Researcher: The surface this binder covers is a patch of loops on the UBP-type zinc finger domain-containing protein from Actinomycetes. The binder is a helical miniprotein of 85 residues.

The target sequence, possibly one domain of the full protein, is: MAAAVSPNGSAPRCDHLDGLSPVPPRSDGCHSCQELGAGWVALLVCESCGWVACSDDSPNQHAKAHYEETDHPIARALEQGTRPRWCYVHRRPV

The starting binder is: MLEEAKREFEELMKNYDRKYAKPFADVLLAILKKGIETLDFERMRRLLRRAVKNNPATSPEQMEFMEKAQRIFRRHMRRLKRENQ

Computed backbone of the complex, before any changes:
Amino acid sequence: MAAAVSPNGSAPRCDHLDGLSPVPPRSDGCHSCQELGAGWVALLVCESCGWVACSDDSPNQHAKAHYEETDHPIARALEQGTRPRWCYVHRRPV
Amino acid sequence: MLEEAKREFEELMKNYDRKYAKPFADVLLAILKKGIETLDFERMRRLLRRAVKNNPATSPEQMEFMEKAQRIFRRHMRRLKRENQ
Repeated sequence: MAAAVSPNGSAPRCDHLDGLSPVPPRSDGCHSCQELGAGWVALLVCESCGWVACSDDSPNQHAKAHYEETDHPIARALEQGTRPRWCYVHRRPV
Repeated sequence: MLEEAKREFEELMKNYDRKYAKPFADVLLAILKKGIETLDFERMRRLLRRAVKNNPATSPEQMEFMEKAQRIFRRHMRRLKRENQ
């Protein structure tokens, strides 16, 4: 089946959203930063497994590292709930 | 400008416990670096607000450090904005 075009724009549909089920955040902080005694700007939640990690605007970018280690492509902002989401494969909000 | 801000944060940190000072200074430097690259000042203000919210002070001394570090950050943001009109 051909995927539908996104209703909010002309960007192609992100098929990495397919099959995701709601996953609660596993923590309220970035564990990797806490082990280092480091700070963060914001937190992301992996939509595949719930891992919480510091955003790409943060010094250590642990959410990007999580993608690189797991191939889990979709993250959301912890404070904003389920939308908007970020796709690391497509490098855009989805 | 980033090197100057880094030196100012390092000088400020001499009067505070590095355990809390270094992490917050590094967060502010990361935001400043992004601001230099994008010149998106509204985003810089939003990221600063999030950083303060996400790194709450647990002592009066830490609060004082964070206030002084934010003054350094805002001075550099204003200079960046002025220079790029």

How do they meet?

Modeller: Nothing here is measured: the structures and all effects on binding are a model's predictions. On binder helix 2, Pro23 rests against target Gly37 and Ala38, Val27 against target Gly39, Trp40 and Pro59, Ala30 against target Pro59, and Ile31 against target Val41.

On binder helix 3, Arg43 forms a salt bridge with target Asp57, and Leu47 lies against target Val41 and Asp57. Binder Asn54 leans on target Trp40 and hydrogen-bonds to the backbone of target Val41. In the following loop, Asn55 hydrogen-bonds to the backbone of target Trp40. Each variant is built on and compared with the baseline, the best design so far.

Researcher: What does p.Asn55Arg do in that loop?

Modeller: It scores below the baseline and is dropped. Asparagine's short amide bonds to the backbone of target Trp40, whereas the arginine variant has no reliable placement on the target. A long, charged side chain probably cannot reproduce that close interaction.

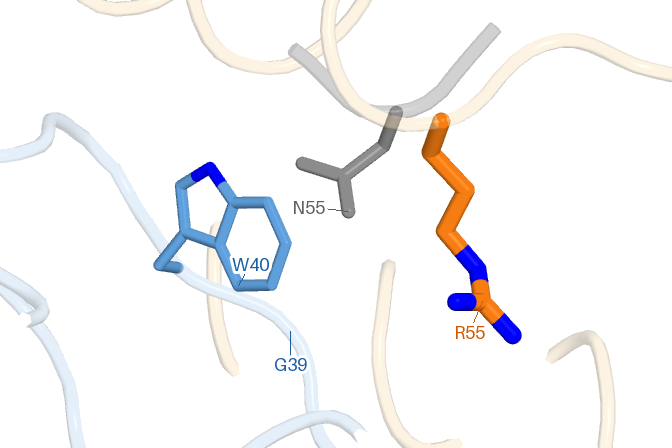
Binder substitution p.Asn55Arg, with the old side chain in gray, the new one in orange, and target Gly39 and Trp40 in blue. In every panel, a dashed line is a polar contact in that particular model; the text goes by what most predictions agree on, which may be fewer bonds.

Researcher: And p.Leu47Trp, in helix 3?

Modeller: Predicted affinity falls sharply, so leucine stays. It fits against target Val41 and Asp57, but with tryptophan the arrangement of the complex becomes uncertain. The double ring may be too bulky for that space.

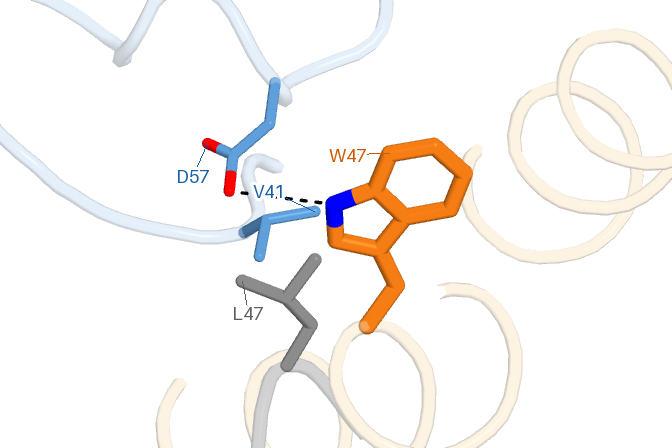
Binder p.Leu47Trp with target Val41 and Asp57.

Researcher: What about reversing a charge with p.Arg43Glu?

Modeller: It is predicted to be neutral, and the baseline stands. The salt bridge to target Asp57 gives way to two negative charges close together, which is normally costly. Meanwhile, binder Lys53 gains a salt bridge to target Glu79, which may compensate.

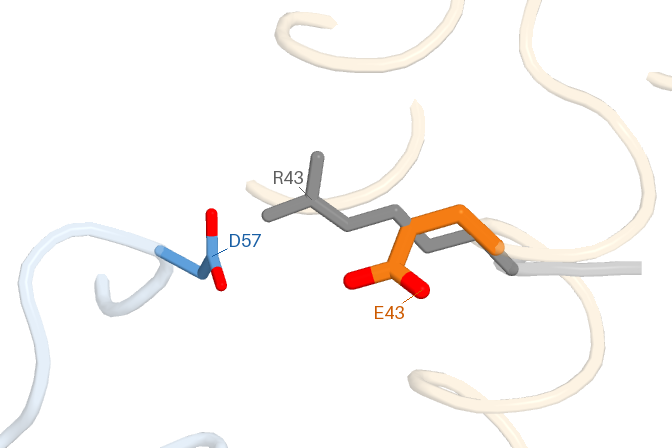
Binder p.Arg43Glu with target Asp57.

Researcher: How does p.Asn54Asp fare?

Modeller: It is strongly disfavored by the calculation and discarded. Asn54 touches target Trp40 and bonds to the backbone of target Val41; with aspartate, no dependable complex emerges. Aspartate has nearly the same shape but is charged and lacks the amide's hydrogen-bond donor, suggesting that shape alone is insufficient.

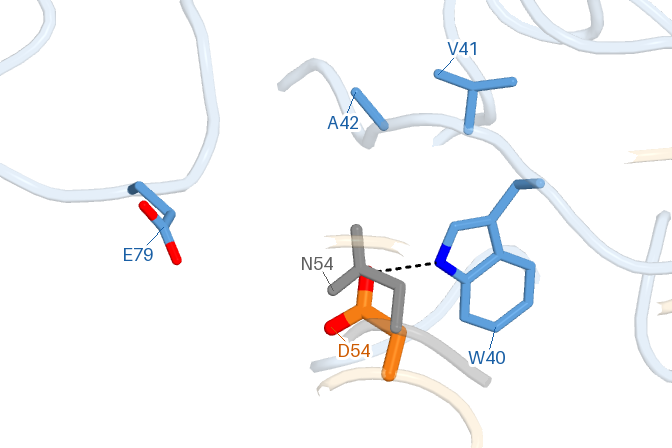
Binder p.Asn54Asp with target Trp40, Val41, Ala42 and Glu79.

Researcher: And p.Asn54Val at the same position?

Modeller: That scores far below the baseline, and its contacts cannot be assigned with confidence. Valine could in principle lie against target Trp40, but its side chain cannot hydrogen-bond to the target backbone, a likely reason for the loss.

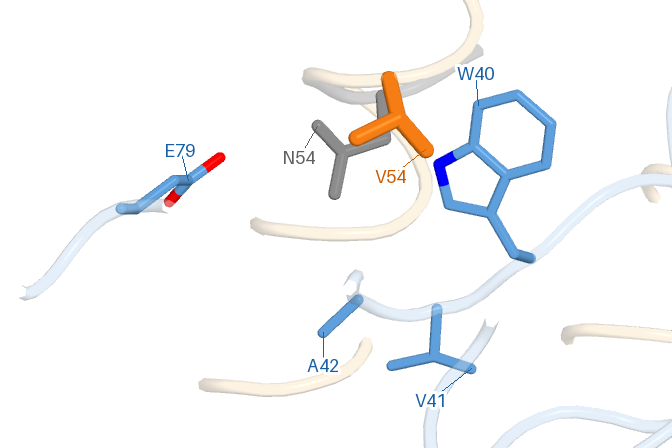
Binder p.Asn54Val laid onto the earlier design's pose, with target Trp40, Val41, Ala42 and Glu79.

Researcher: What about p.Asn54Ile?

Modeller: It too is expected to reduce affinity greatly, again leaving the binding geometry unresolved. Extra nonpolar surface does not seem to replace the bond to target Val41. All three replacements lack the neutral amide, so I infer that this group matters. Asn54 stays.

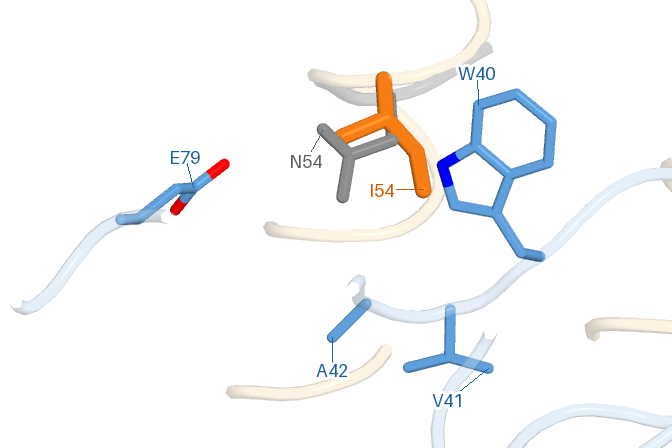
Binder p.Asn54Ile laid onto the earlier design's pose, with target Trp40, Val41, Ala42 and Glu79.

Researcher: One helical turn back, what does p.Ala51Ile do?

Modeller: It is predicted to be highly deleterious and is not kept. Alanine only grazes target Trp40 and Val41, and the isoleucine variant cannot be placed reliably. Light contact need not mean spare room: a branched side chain may hold the helix away from the target loop.

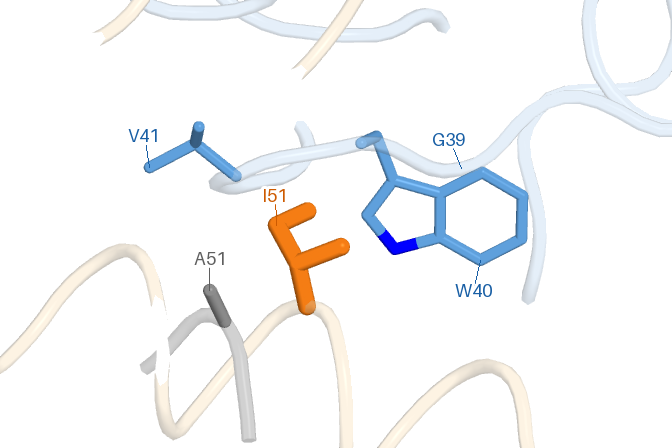
Binder p.Ala51Ile with target Gly39, Trp40 and Val41.

Researcher: And p.Lys34Tyr, on helix 2?

Modeller: Predicted affinity falls steeply, so lysine remains. It just brushes target Asp57, while tyrosine yields no trustworthy complex. Losing a positive charge near that acid or adding a rigid ring could matter, but so faint a contact hardly explains the size of the loss.

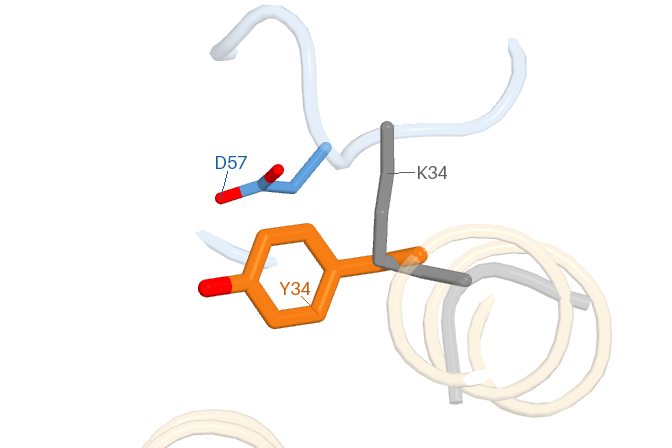
Binder p.Lys34Tyr with target Asp57.

Researcher: What happens with p.Met66Ser, on helix 4?

Modeller: Predicted affinity rises substantially, and this variant becomes the baseline. Neither methionine nor serine makes a lasting contact with the target, so the contacts do not explain the gain. A small polar residue might change how the binder's helices settle together, but that is conjecture.

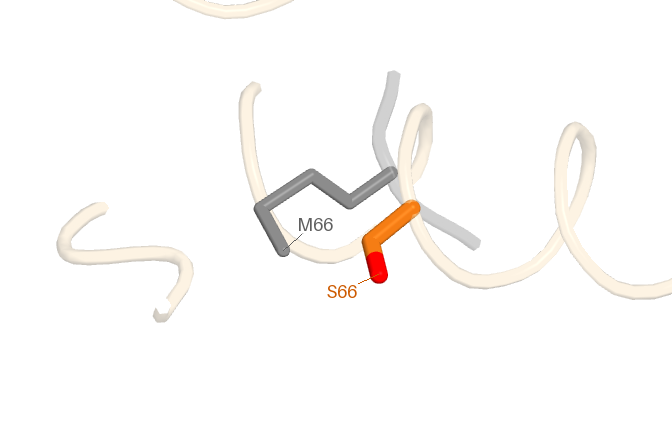
Binder p.Met66Ser, with no target residue close enough to draw.

Researcher: With Ser66 carried forward, what does p.Arg49Glu do?

Modeller: It scores about level with the baseline and is not adopted. Neither side chain engages the target consistently from this helix 3 position, which may be why the charge reversal is tolerated.

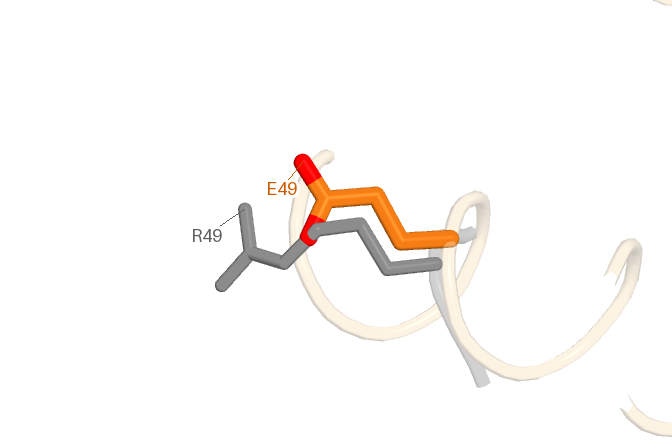
Binder p.Arg49Glu, with no target residue near enough to show.

Researcher: Back in the loop, how does p.Asn55Asp fare?

Modeller: The calculation strongly disfavors it, and Asn55 stays. Where asparagine bonds to the backbone of target Trp40, aspartate leaves the binder without a settled position. Together with the arginine result, this suggests a need for a side chain that is short, neutral and able to donate a hydrogen bond.

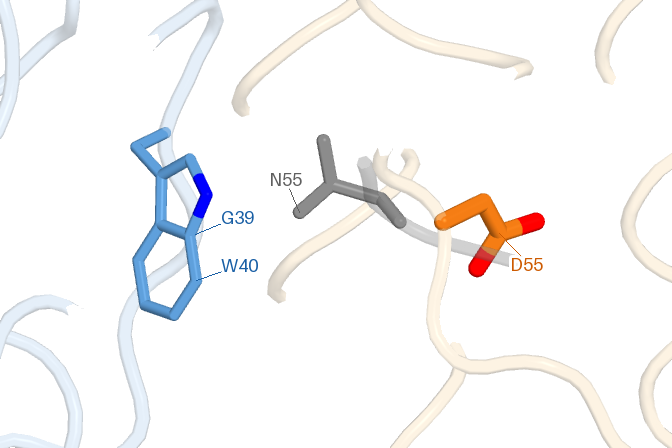
Binder p.Asn55Asp with target Gly39 and Trp40.

Researcher: What about p.Leu47Tyr?

Modeller: It is expected to reduce affinity and is set aside. Tyrosine keeps leucine's contacts with target Val41 and Asp57 and adds a hydrogen bond to that aspartate. The cost of accommodating its ring may outweigh the bond, consistent with the greater loss for the larger tryptophan.

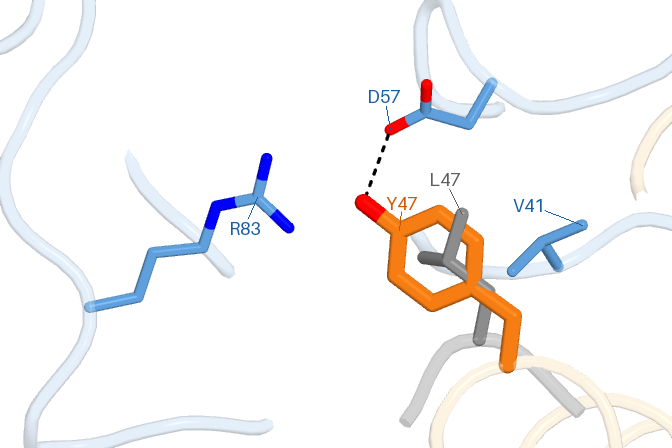
Binder p.Leu47Tyr with target Val41, Asp57 and Arg83.

Researcher: And p.Lys53Glu, further along helix 3?

Modeller: Predicted affinity is essentially unchanged, so the baseline keeps lysine. In this baseline it makes only glancing contact with target Glu79, and glutamate has no persistent target partner. There seems to be little to lose.

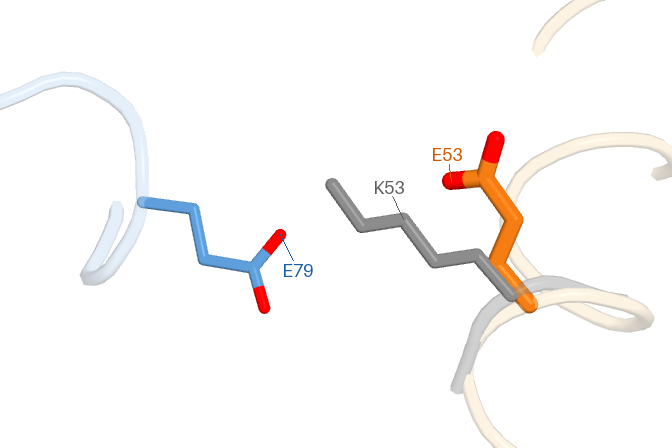
Binder p.Lys53Glu with target Glu79.

Researcher: What does p.Leu47Asn do?

Modeller: It is favored by the calculation and joins Ser66 in the baseline. Like leucine, asparagine sits against target Val41 and Asp57, but it also hydrogen-bonds to the aspartate. Tyrosine bonds to the same residue yet scores below leucine, so the advantage plausibly comes from making that bond with a compact side chain.

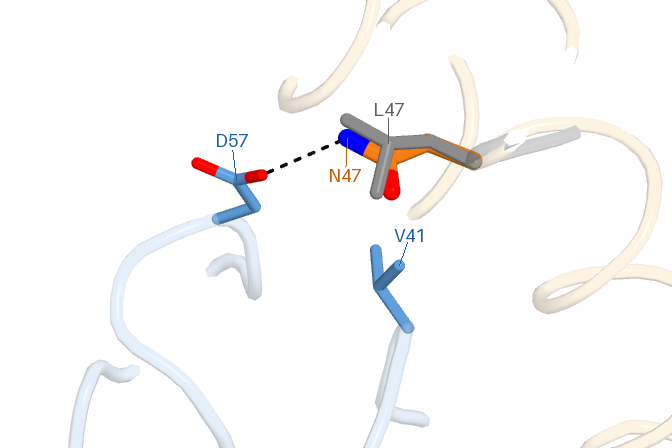
Binder p.Leu47Asn with target Val41 and Asp57.

Researcher: How about p.Met77Phe, on helix 4?

Modeller: That is predicted to be neutral and is left out. Neither residue has a stable contact with the target, and the binder appears to accept either hydrophobic side chain.

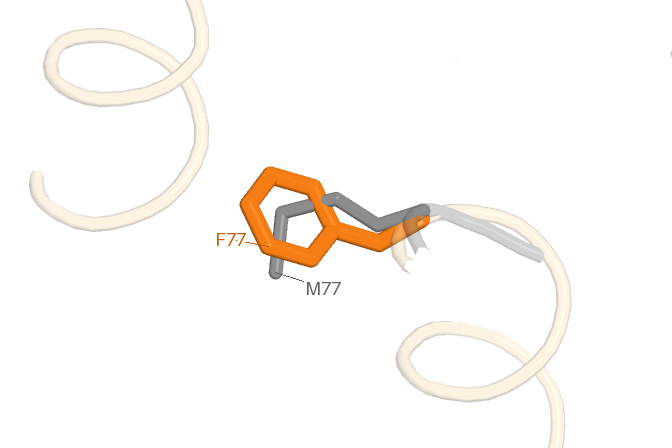
Binder p.Met77Phe, with no target residue close enough to draw.

Researcher: What does p.Arg49Glu do now that Asn47 is present?

Modeller: Again it scores about the same as the baseline, and arginine stays. With either charge, the position still has no regular partner on the target.

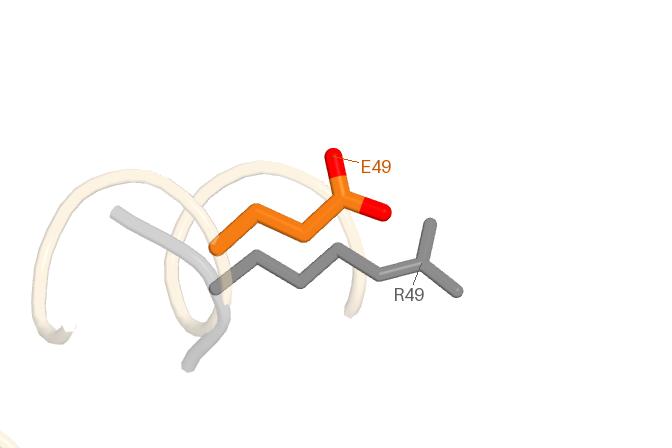
Binder p.Arg49Glu, with no target residue within drawing range.

Researcher: And p.Arg45Glu, on the same helix?

Modeller: It is expected to leave affinity about where it is, and is not retained. Neither arginine nor glutamate maintains contact with the target, so charge here probably has little bearing on the interface.

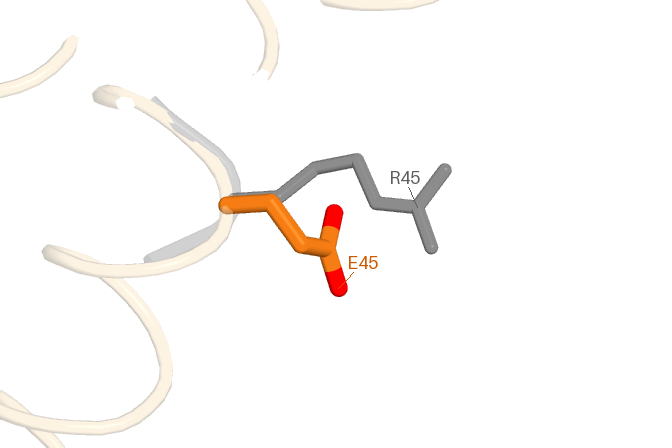
Binder p.Arg45Glu, with no target residue near enough to show.

Researcher: Which design comes out best overall?

Modeller: The one carrying p.Met66Ser and p.Leu47Asn. It scores far above the starting design, and its interface is predicted with confidence. Its sequence is: MLEEAKREFEELMKNYDRKYAKPFADVLLAILKKGIETLDFERMRRNLRRAVKNNPATSPEQMEFSEKAQRIFRRHMRRLKRENQ

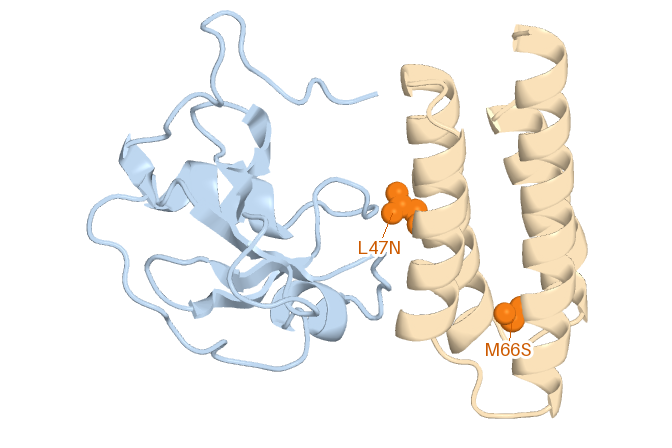
The whole final complex, with the target in pale blue, the binder in pale orange, and the side chains changed by p.Leu47Asn and p.Met66Ser as orange spheres.

Researcher: So what does this target want from a binder?

Modeller: The predictions favor short, neutral amides at three binder positions: Asn54 and Asn55 for the backbone of target Val41 and Trp40, and Asn47 for target Asp57. Beside them, binder Pro23, Val27, Ala30 and Ile31 form a nonpolar face over target Ala38 through Val41 and Pro59, though no variant tests those four. Serine is favored over methionine at binder position 66, for reasons the contacts do not reveal.

In the final model, binder Arg50 also rests on target Val41, while binder Arg43 and Lys53 form salt bridges with target Asp57 and Glu79, respectively. Reversing either of those two charges is predicted to be neutral in earlier designs, so neither bridge looks essential alone.

The calculations disfavor replacing the binder's amides at 54 and 55, putting aromatic rings at 47, exchanging Lys34 for tyrosine, and enlarging Ala51 to isoleucine. Against these loops, they favor compact side chains that make hydrogen bonds without adding bulk.